# Nanobody variants against a DUF3768 domain-containing protein

The target, a DUF3768 domain-containing protein: MTEDEKKARIAELNDELRTHRSQRNGKIIVTGALIEDIHDGARMARILDAIRDFSDFNEDNDPHGEHDYGRVTVDGEEFMFKFDYYALNEEHLSEHPEDPNATIRVMSVLYASDY

The starting nanobody, numbered sequentially: QVQLVESGGGLVQPGGSLRLSCAASGFTFGRHDMTWVRQAPGKGPEWIAVIFPKGSITRTDSTKGRFTISRDNAKNTLYLQMTSLKPEDTALYYCAKDGIVIGGPGRDYRGPGTQVTVSS

This is the structural model for those sequences.
Amino acid sequence: MTEDEKKARIAELNDELRTHRSQRNGKIIVTGALIEDIHDGARMARILDAIRDFSDFNEDNDPHGEHDYGRVTVDGEEFMFKFDYYALNEEHLSEHPEDPNATIRVMSVLYASDY
Amino acid sequence: QVQLVESGGGLVQPGGSLRLSCAASGFTFGRHDMTWVRQAPGKGPEWIAVIFPKGSITRTDSTKGRFTISRDNAKNTLYLQMTSLKPEDTALYYCAKDGIVIGGPGRDYRGPGTQVTVSS
Repeated sequence: MTEDEKKARIAELNDELRTHRSQRNGKIIVTGALIEDIHDGARMARILDAIRDFSDFNEDNDPHGEHDYGRVTVDGEEFMFKFDYYALNEEHLSEHPEDPNATIRVMSVLYASDY
Repeated sequence: QVQLVESGGGLVQPGGSLRLSCAASGFTFGRHDMTWVRQAPGKGPEWIAVIFPKGSITRTDSTKGRFTISRDNAKNTLYLQMTSLKPEDTALYYCAKDGIVIGGPGRDYRGPGTQVTVSS
């Protein structure tokens, strides 16, 4: 598998977790000030829906083609998502982020201003 | 095995100071966002601060001038320096690796917390 093929596979796996909100070894976390709002289910759903619907990947915001970062605006506030890839035990980074069976894939959701 | 253990809490008078520690093991500490959260009885979690791998921080406006998050990657330890403590700061303080899981099969990695009680 070439480096370009690995990046395309990573983007596909990241998109799957982002759009379906579920993947075998995938998890979604909230960090920063947004932690205070996790119990507001309707608002969290609107934020996650906007992240699901995000499609504006381009050379400026996604230069490596992995679809591992984006920003969305919900109710006049800016949020972001980002991806990190860990080994199954979560003790170190995955050596194979293109392999969903060897990787815990983590999508983090936070206010853009917290990053 | 991921472990987080907080310490440094206790009973302190209003206006006092405390330094909380979070000893981390079982993961590559310097590669992860680290977070302090507090929770008072009967209330939801209140985020205090996050420190990113590159060392930048963001903290809640309500404690911004009084509480400072820091980390020592050589010691795998996260800190919260608390000053000018007020009775409303009374809570269980805990650290979290990355953040709080809201979806998927994973678990939260957080410590059991350390109690801070501000009372005369």

All structures and effects on binding were computed, and none was tested by experiment.

## G99→M and I100→V

Together, G99→M and I100→V in CDR3 were predicted to impair binding. In the parent, G99 grazed target I29, V30 and T31, while I100 paired backbones with target V30 and leaned on I35. The mutant could not be placed reliably, leaving the cause open, and the parent stayed.

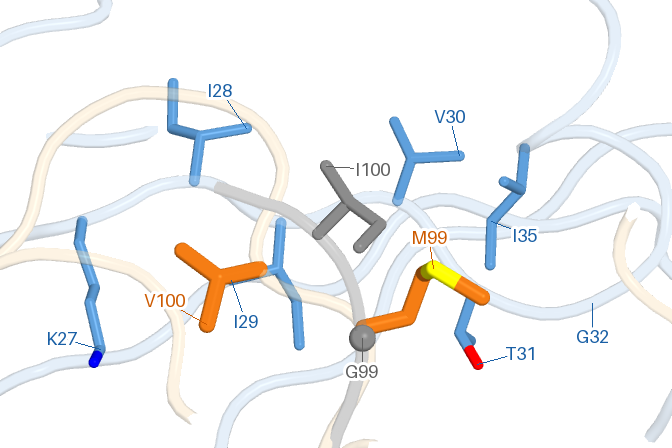
G99→M and I100→V overlaid on the parent's pose near target V30 and I35, with old side chains gray, new ones orange and target residues blue. Only one of the repeated predictions is pictured each time, with dashes for its possible hydrogen bonds; only those that persist from model to model count as bonds in the text.

## T58→V and G99→I

T58→V with G99→I was predicted to be strongly deleterious. T58, in CDR2, had rested against target D114 and hydrogen-bonded to its backbone. Valine lacks threonine's hydroxyl, and isoleucine may have crowded the glycine site, but without a dependable pose both explanations remained guesses.

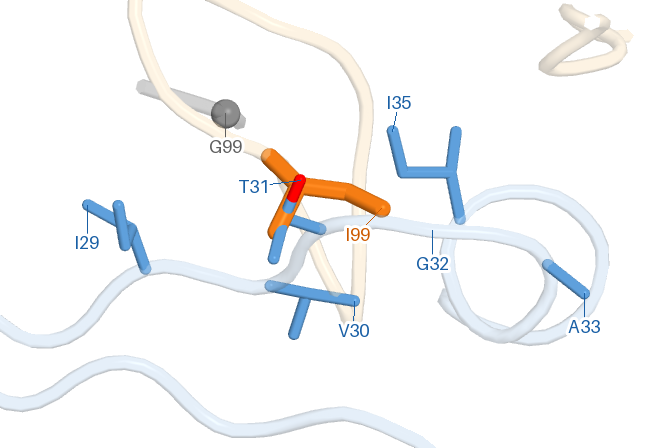
G99→I overlaid on the parent's pose beside target I29, V30 and T31.

## T58→I

On its own, T58→I was predicted to destabilize the complex. The mutant's placement was uncertain, but the single change suggested that threonine's small size or its hydrogen bond to target D114 mattered.

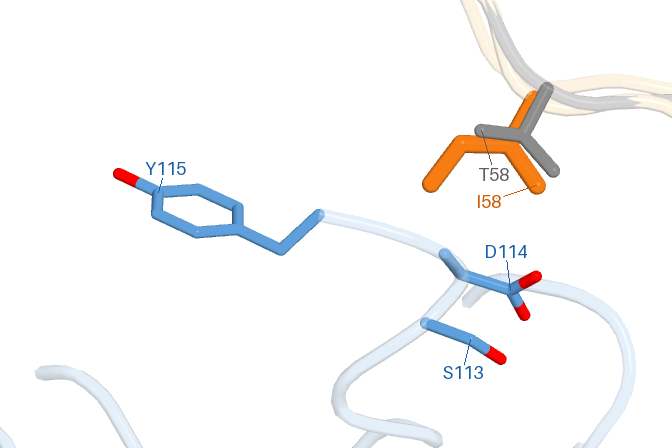
T58→I overlaid on the parent's pose beside target S113, D114 and Y115.

## T58→I and I100→V

Combining T58→I with I100→V was predicted to impair binding, again with no trustworthy pose. Valine offered less surface to target I35, but since T58→I was unfavorable alone, this said little about position 100.

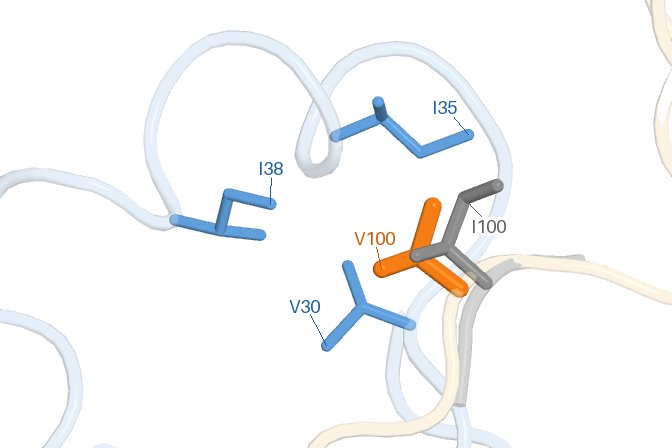
I100→V near target V30, I35 and I38.

## P53→Y

P53→Y in CDR2 was predicted to improve binding greatly, and this mutant became the parent. Proline had made no lasting contact, and tyrosine only brushed target D84. Meanwhile, binder D33 came near the like-charged D84, and binder V101 lost its packing against target I29. These contacts did not explain the gain.

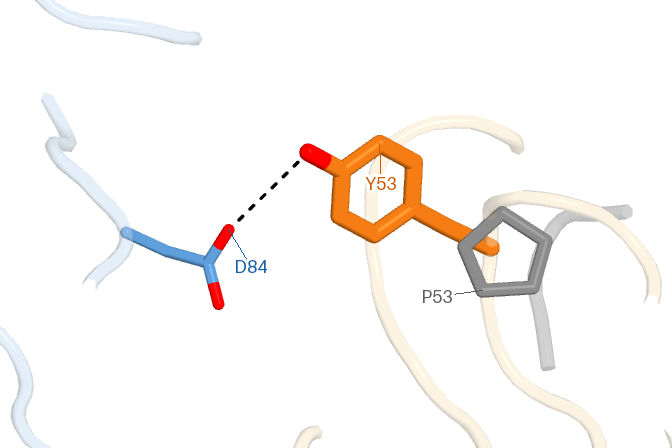
P53→Y beside target D84.

## Y53→I and T58→L

Y53→I plus T58→L was predicted to destabilize the complex severely. Binder I53 skimmed target D84 and Y86, while L58 still lay against target D114 but made no hydrogen bond. That fit a need for the hydroxyl at 58, although losing the tyrosine may also have contributed.

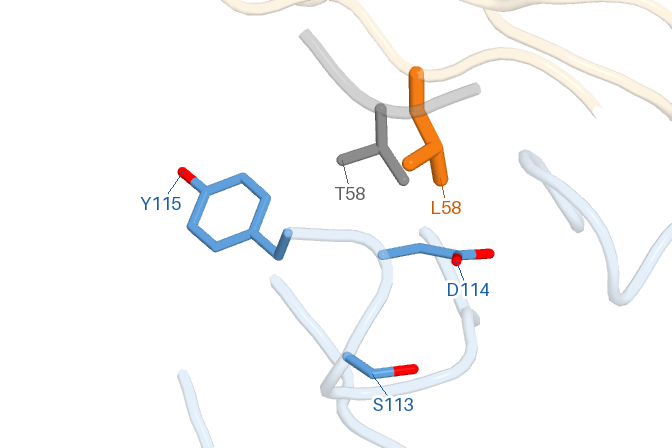
T58→L beside target S113, D114 and Y115.

## H32→F and P105→G

The pair H32→F and P105→G was predicted to be beneficial and was carried forward. In CDR1, histidine had touched target Y86; phenylalanine reached E91 and H92 as well. In CDR3, proline's packing against target N25 and G26 gave way to a backbone hydrogen bond between glycine and G26. Binder K97 and D98 also gained hydrogen bonds to target E90 and Y86, respectively. Broader aromatic packing, a newly available backbone NH, or both may have helped.

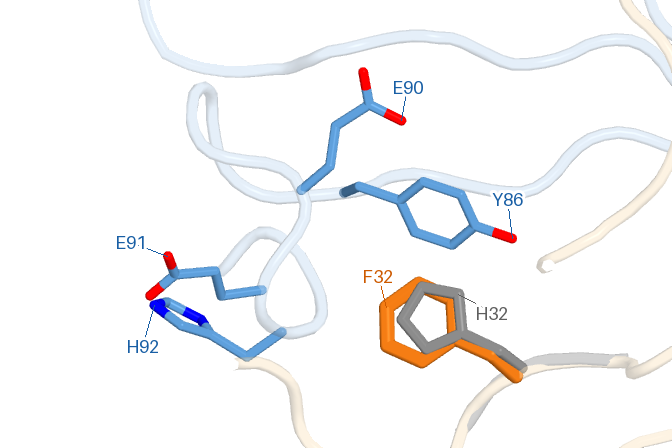
H32→F among target Y86, E90, E91 and H92.

## T28→K and F52→H

T28→K with F52→H was predicted to impair binding sharply. Binder K28 kept the backbone pairing with target E91 and reached H92, but lost threonine's additional hydrogen bond. F52 had nestled against target L110, D114 and Y115, whereas the smaller, more polar histidine held no stable contact. The salt bridge from binder D33 to target K82 also disappeared. Either change could have been costly.

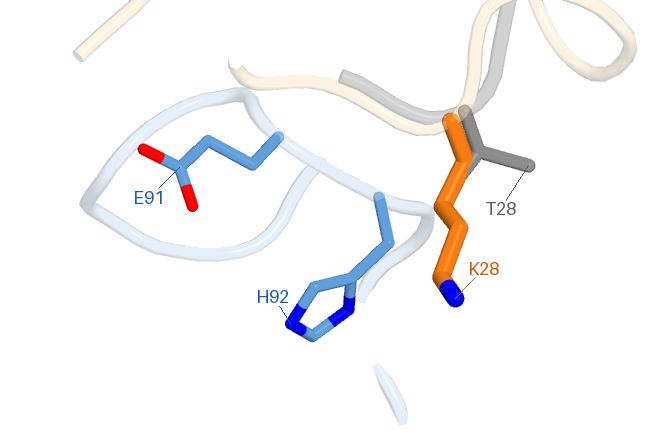
T28→K beside target E91 and H92.

## G99→V and I102→L

The mutant carrying G99→V and I102→L was predicted to be highly deleterious. Valine pressed against target I35, which lost its contact with binder P45. Leucine retained the backbone bond to target I28 but traded target I38 for L48. Both new residues were hydrophobic, so shape probably mattered here too.

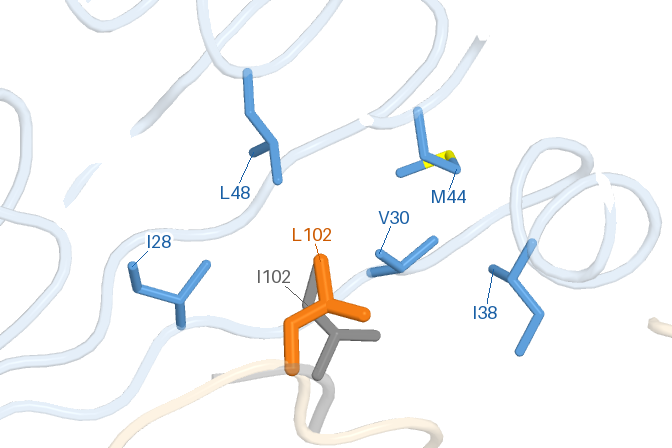
I102→L among target I28, V30, I38, M44 and L48.

## T35→I

The binder change T35→I was predicted to be deleterious. Threonine had hydrogen-bonded to target T31; isoleucine made only glancing contact with target T31 and I35, and binder P45 lost its packing on the latter. A small polar side chain seemed better suited to this spot.

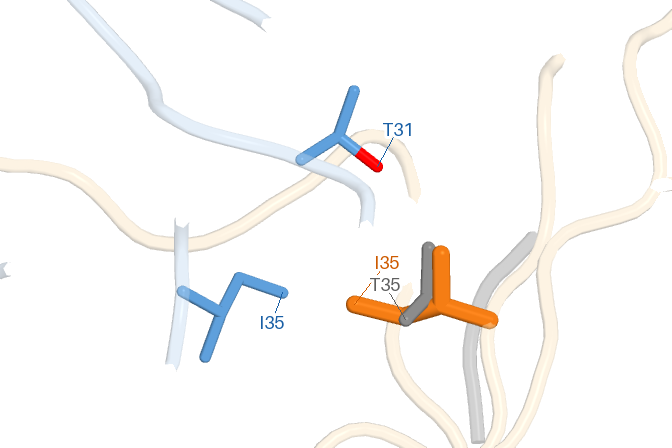
Binder T35→I near target T31 and I35.

## G103→L and G106→Q

G103→L and G106→Q were jointly predicted to destabilize the complex. Leucine kept the backbone bond to target I28 and added packing against R21 and I28. Glutamine lay against target N25, K27 and I104, where glycine had hardly touched the surface. However, binder G105 lost its bond to target G26, suggesting that the extra bulk disturbed the loop's fit.

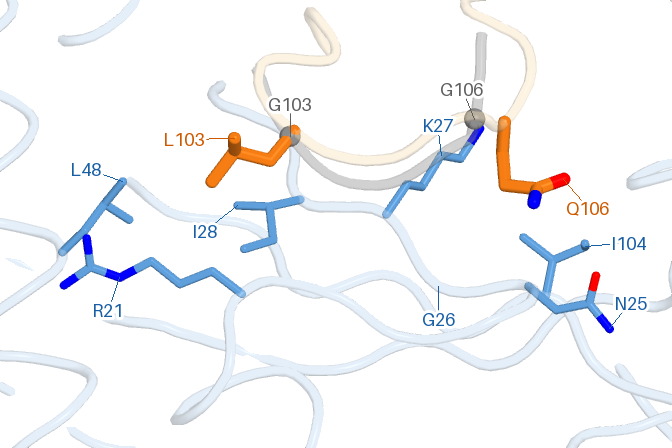
G103→L and G106→Q near target R21, N25, K27 and I28.

## G104→N and G106→A

G104→N with G106→A was predicted to be roughly neutral, so the parent was retained. Asparagine gave up glycine's faint contacts, and alanine settled against target K27. Binder G103 and G105 lost their backbone bonds to the target. The new packing may have compensated, or those bonds may have contributed little.

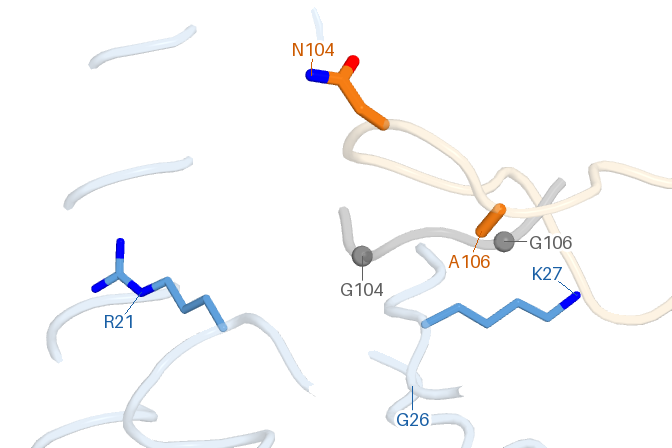
G104→N and G106→A near target R21, G26 and K27.

## Y53→K and Y109→A

Y53→K together with Y109→A was predicted to stabilize the complex, and both changes entered the parent. Y53 had by then no persistent contact, whereas lysine formed a salt bridge with target D84 and a hydrogen bond to Y86. Alanine gave up Y109's packing against target E90. A positive charge near both target D84 and binder D33 plausibly helped, though neither change was tested alone.

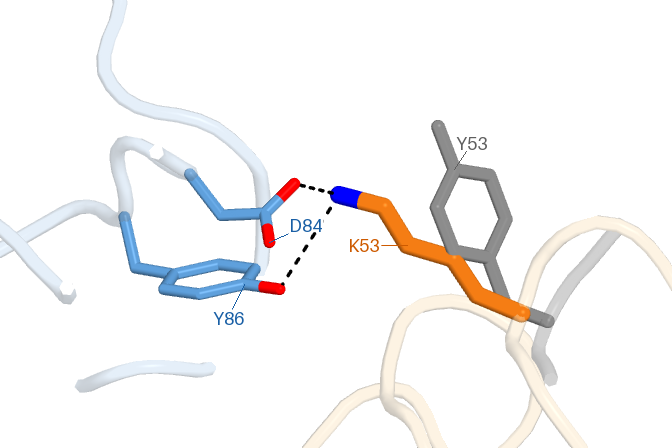
Y53→K beside target D84 and Y86.

## I100→E and I102→V

I100→E plus I102→V was predicted to impair binding substantially. Both backbone bonds survived, and glutamate still lay against target I35, placing a charge on a hydrophobic surface. The shorter valine touched target I29 but no longer reached I38 or L48. Backbone pairing apparently could not make up for poorly matched side chains.

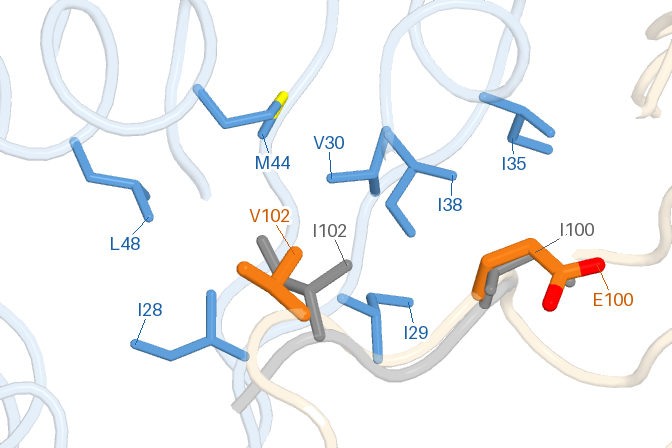
I100→E and I102→V among target I28, V30, I35, I38 and L48.

## I100→R

Alone, I100→R was predicted to be strongly deleterious. No reliable pose emerged, but isoleucine had packed against target I35, and a long, charged side chain probably suited that nonpolar neighbor poorly.

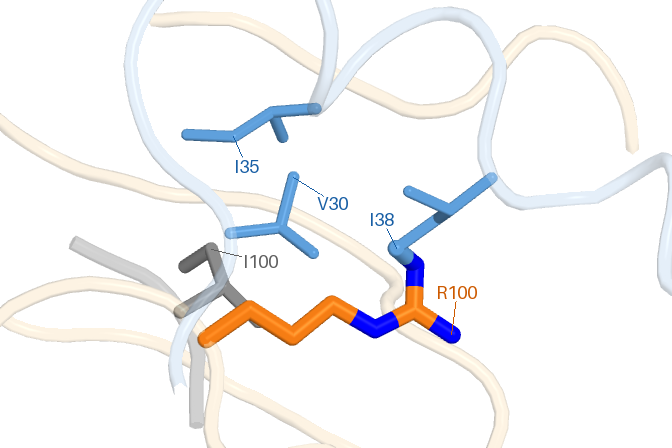
I100→R near target V30, I35 and I38.

## R31→Y

R31→Y in CDR1 was predicted to be about neutral and was not kept. A hydrogen bond from the binder's backbone to target Y86 was replaced by packing against target H92 and L93, perhaps an even trade.

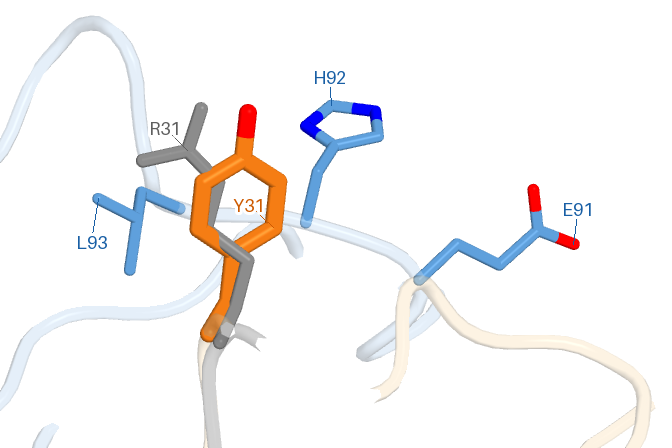
R31→Y beside target E91, H92 and L93.

## What the predictions favored

The best design carried H32→F, P53→K, P105→G and Y109→A. Its interface was modeled with confidence, and it was predicted to bind far better than the starting nanobody.

Its sequence: QVQLVESGGGLVQPGGSLRLSCAASGFTFGRFDMTWVRQAPGKGPEWIAVIFKKGSITRTDSTKGRFTISRDNAKNTLYLQMTSLKPEDTALYYCAKDGIVIGGGGRDARGPGTQVTVSS

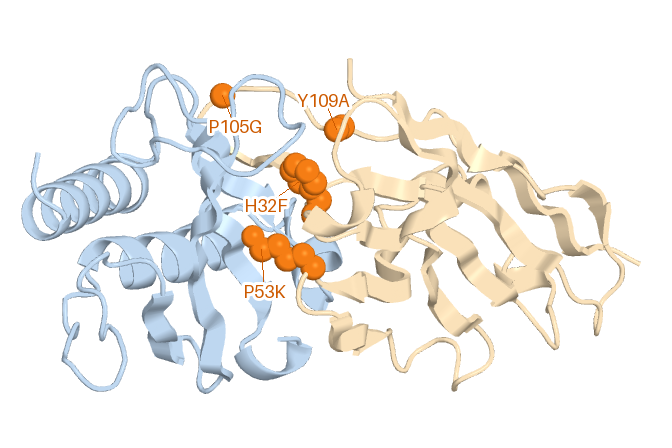
The final complex, with the target pale blue, the binder pale orange and side chains that differ from the start as orange spheres.

The predictions favored a CDR3 whose backbone paired with the target strand at G26, I28 and V30. Isoleucines at binder positions 100 and 102 covered the adjoining hydrophobic surface, including target I35, I38 and L48, with framework P45 and W47 also meeting I35. Small hydrogen-bonding threonines were preferred at binder positions 35 and 58.

Around these, the best model placed aromatic F32 against target Y86 and F52 against target L110 and Y115, while T28 hydrogen-bonded to target E91. Binder D33, K53 and K97 formed salt bridges with target K82, D84 and E90, respectively. Support for F32, F52, K53, I102 and G105 came from paired changes, and D33, K97 and the framework contacts were never varied.

The predictions argued against charge at binder position 100, hydrophobic replacements at 35 and 58, and proline at 53. Less directly, they disfavored bulk at G99, or at G103 and G106 together. Added packing alone was no guarantee of better predicted binding.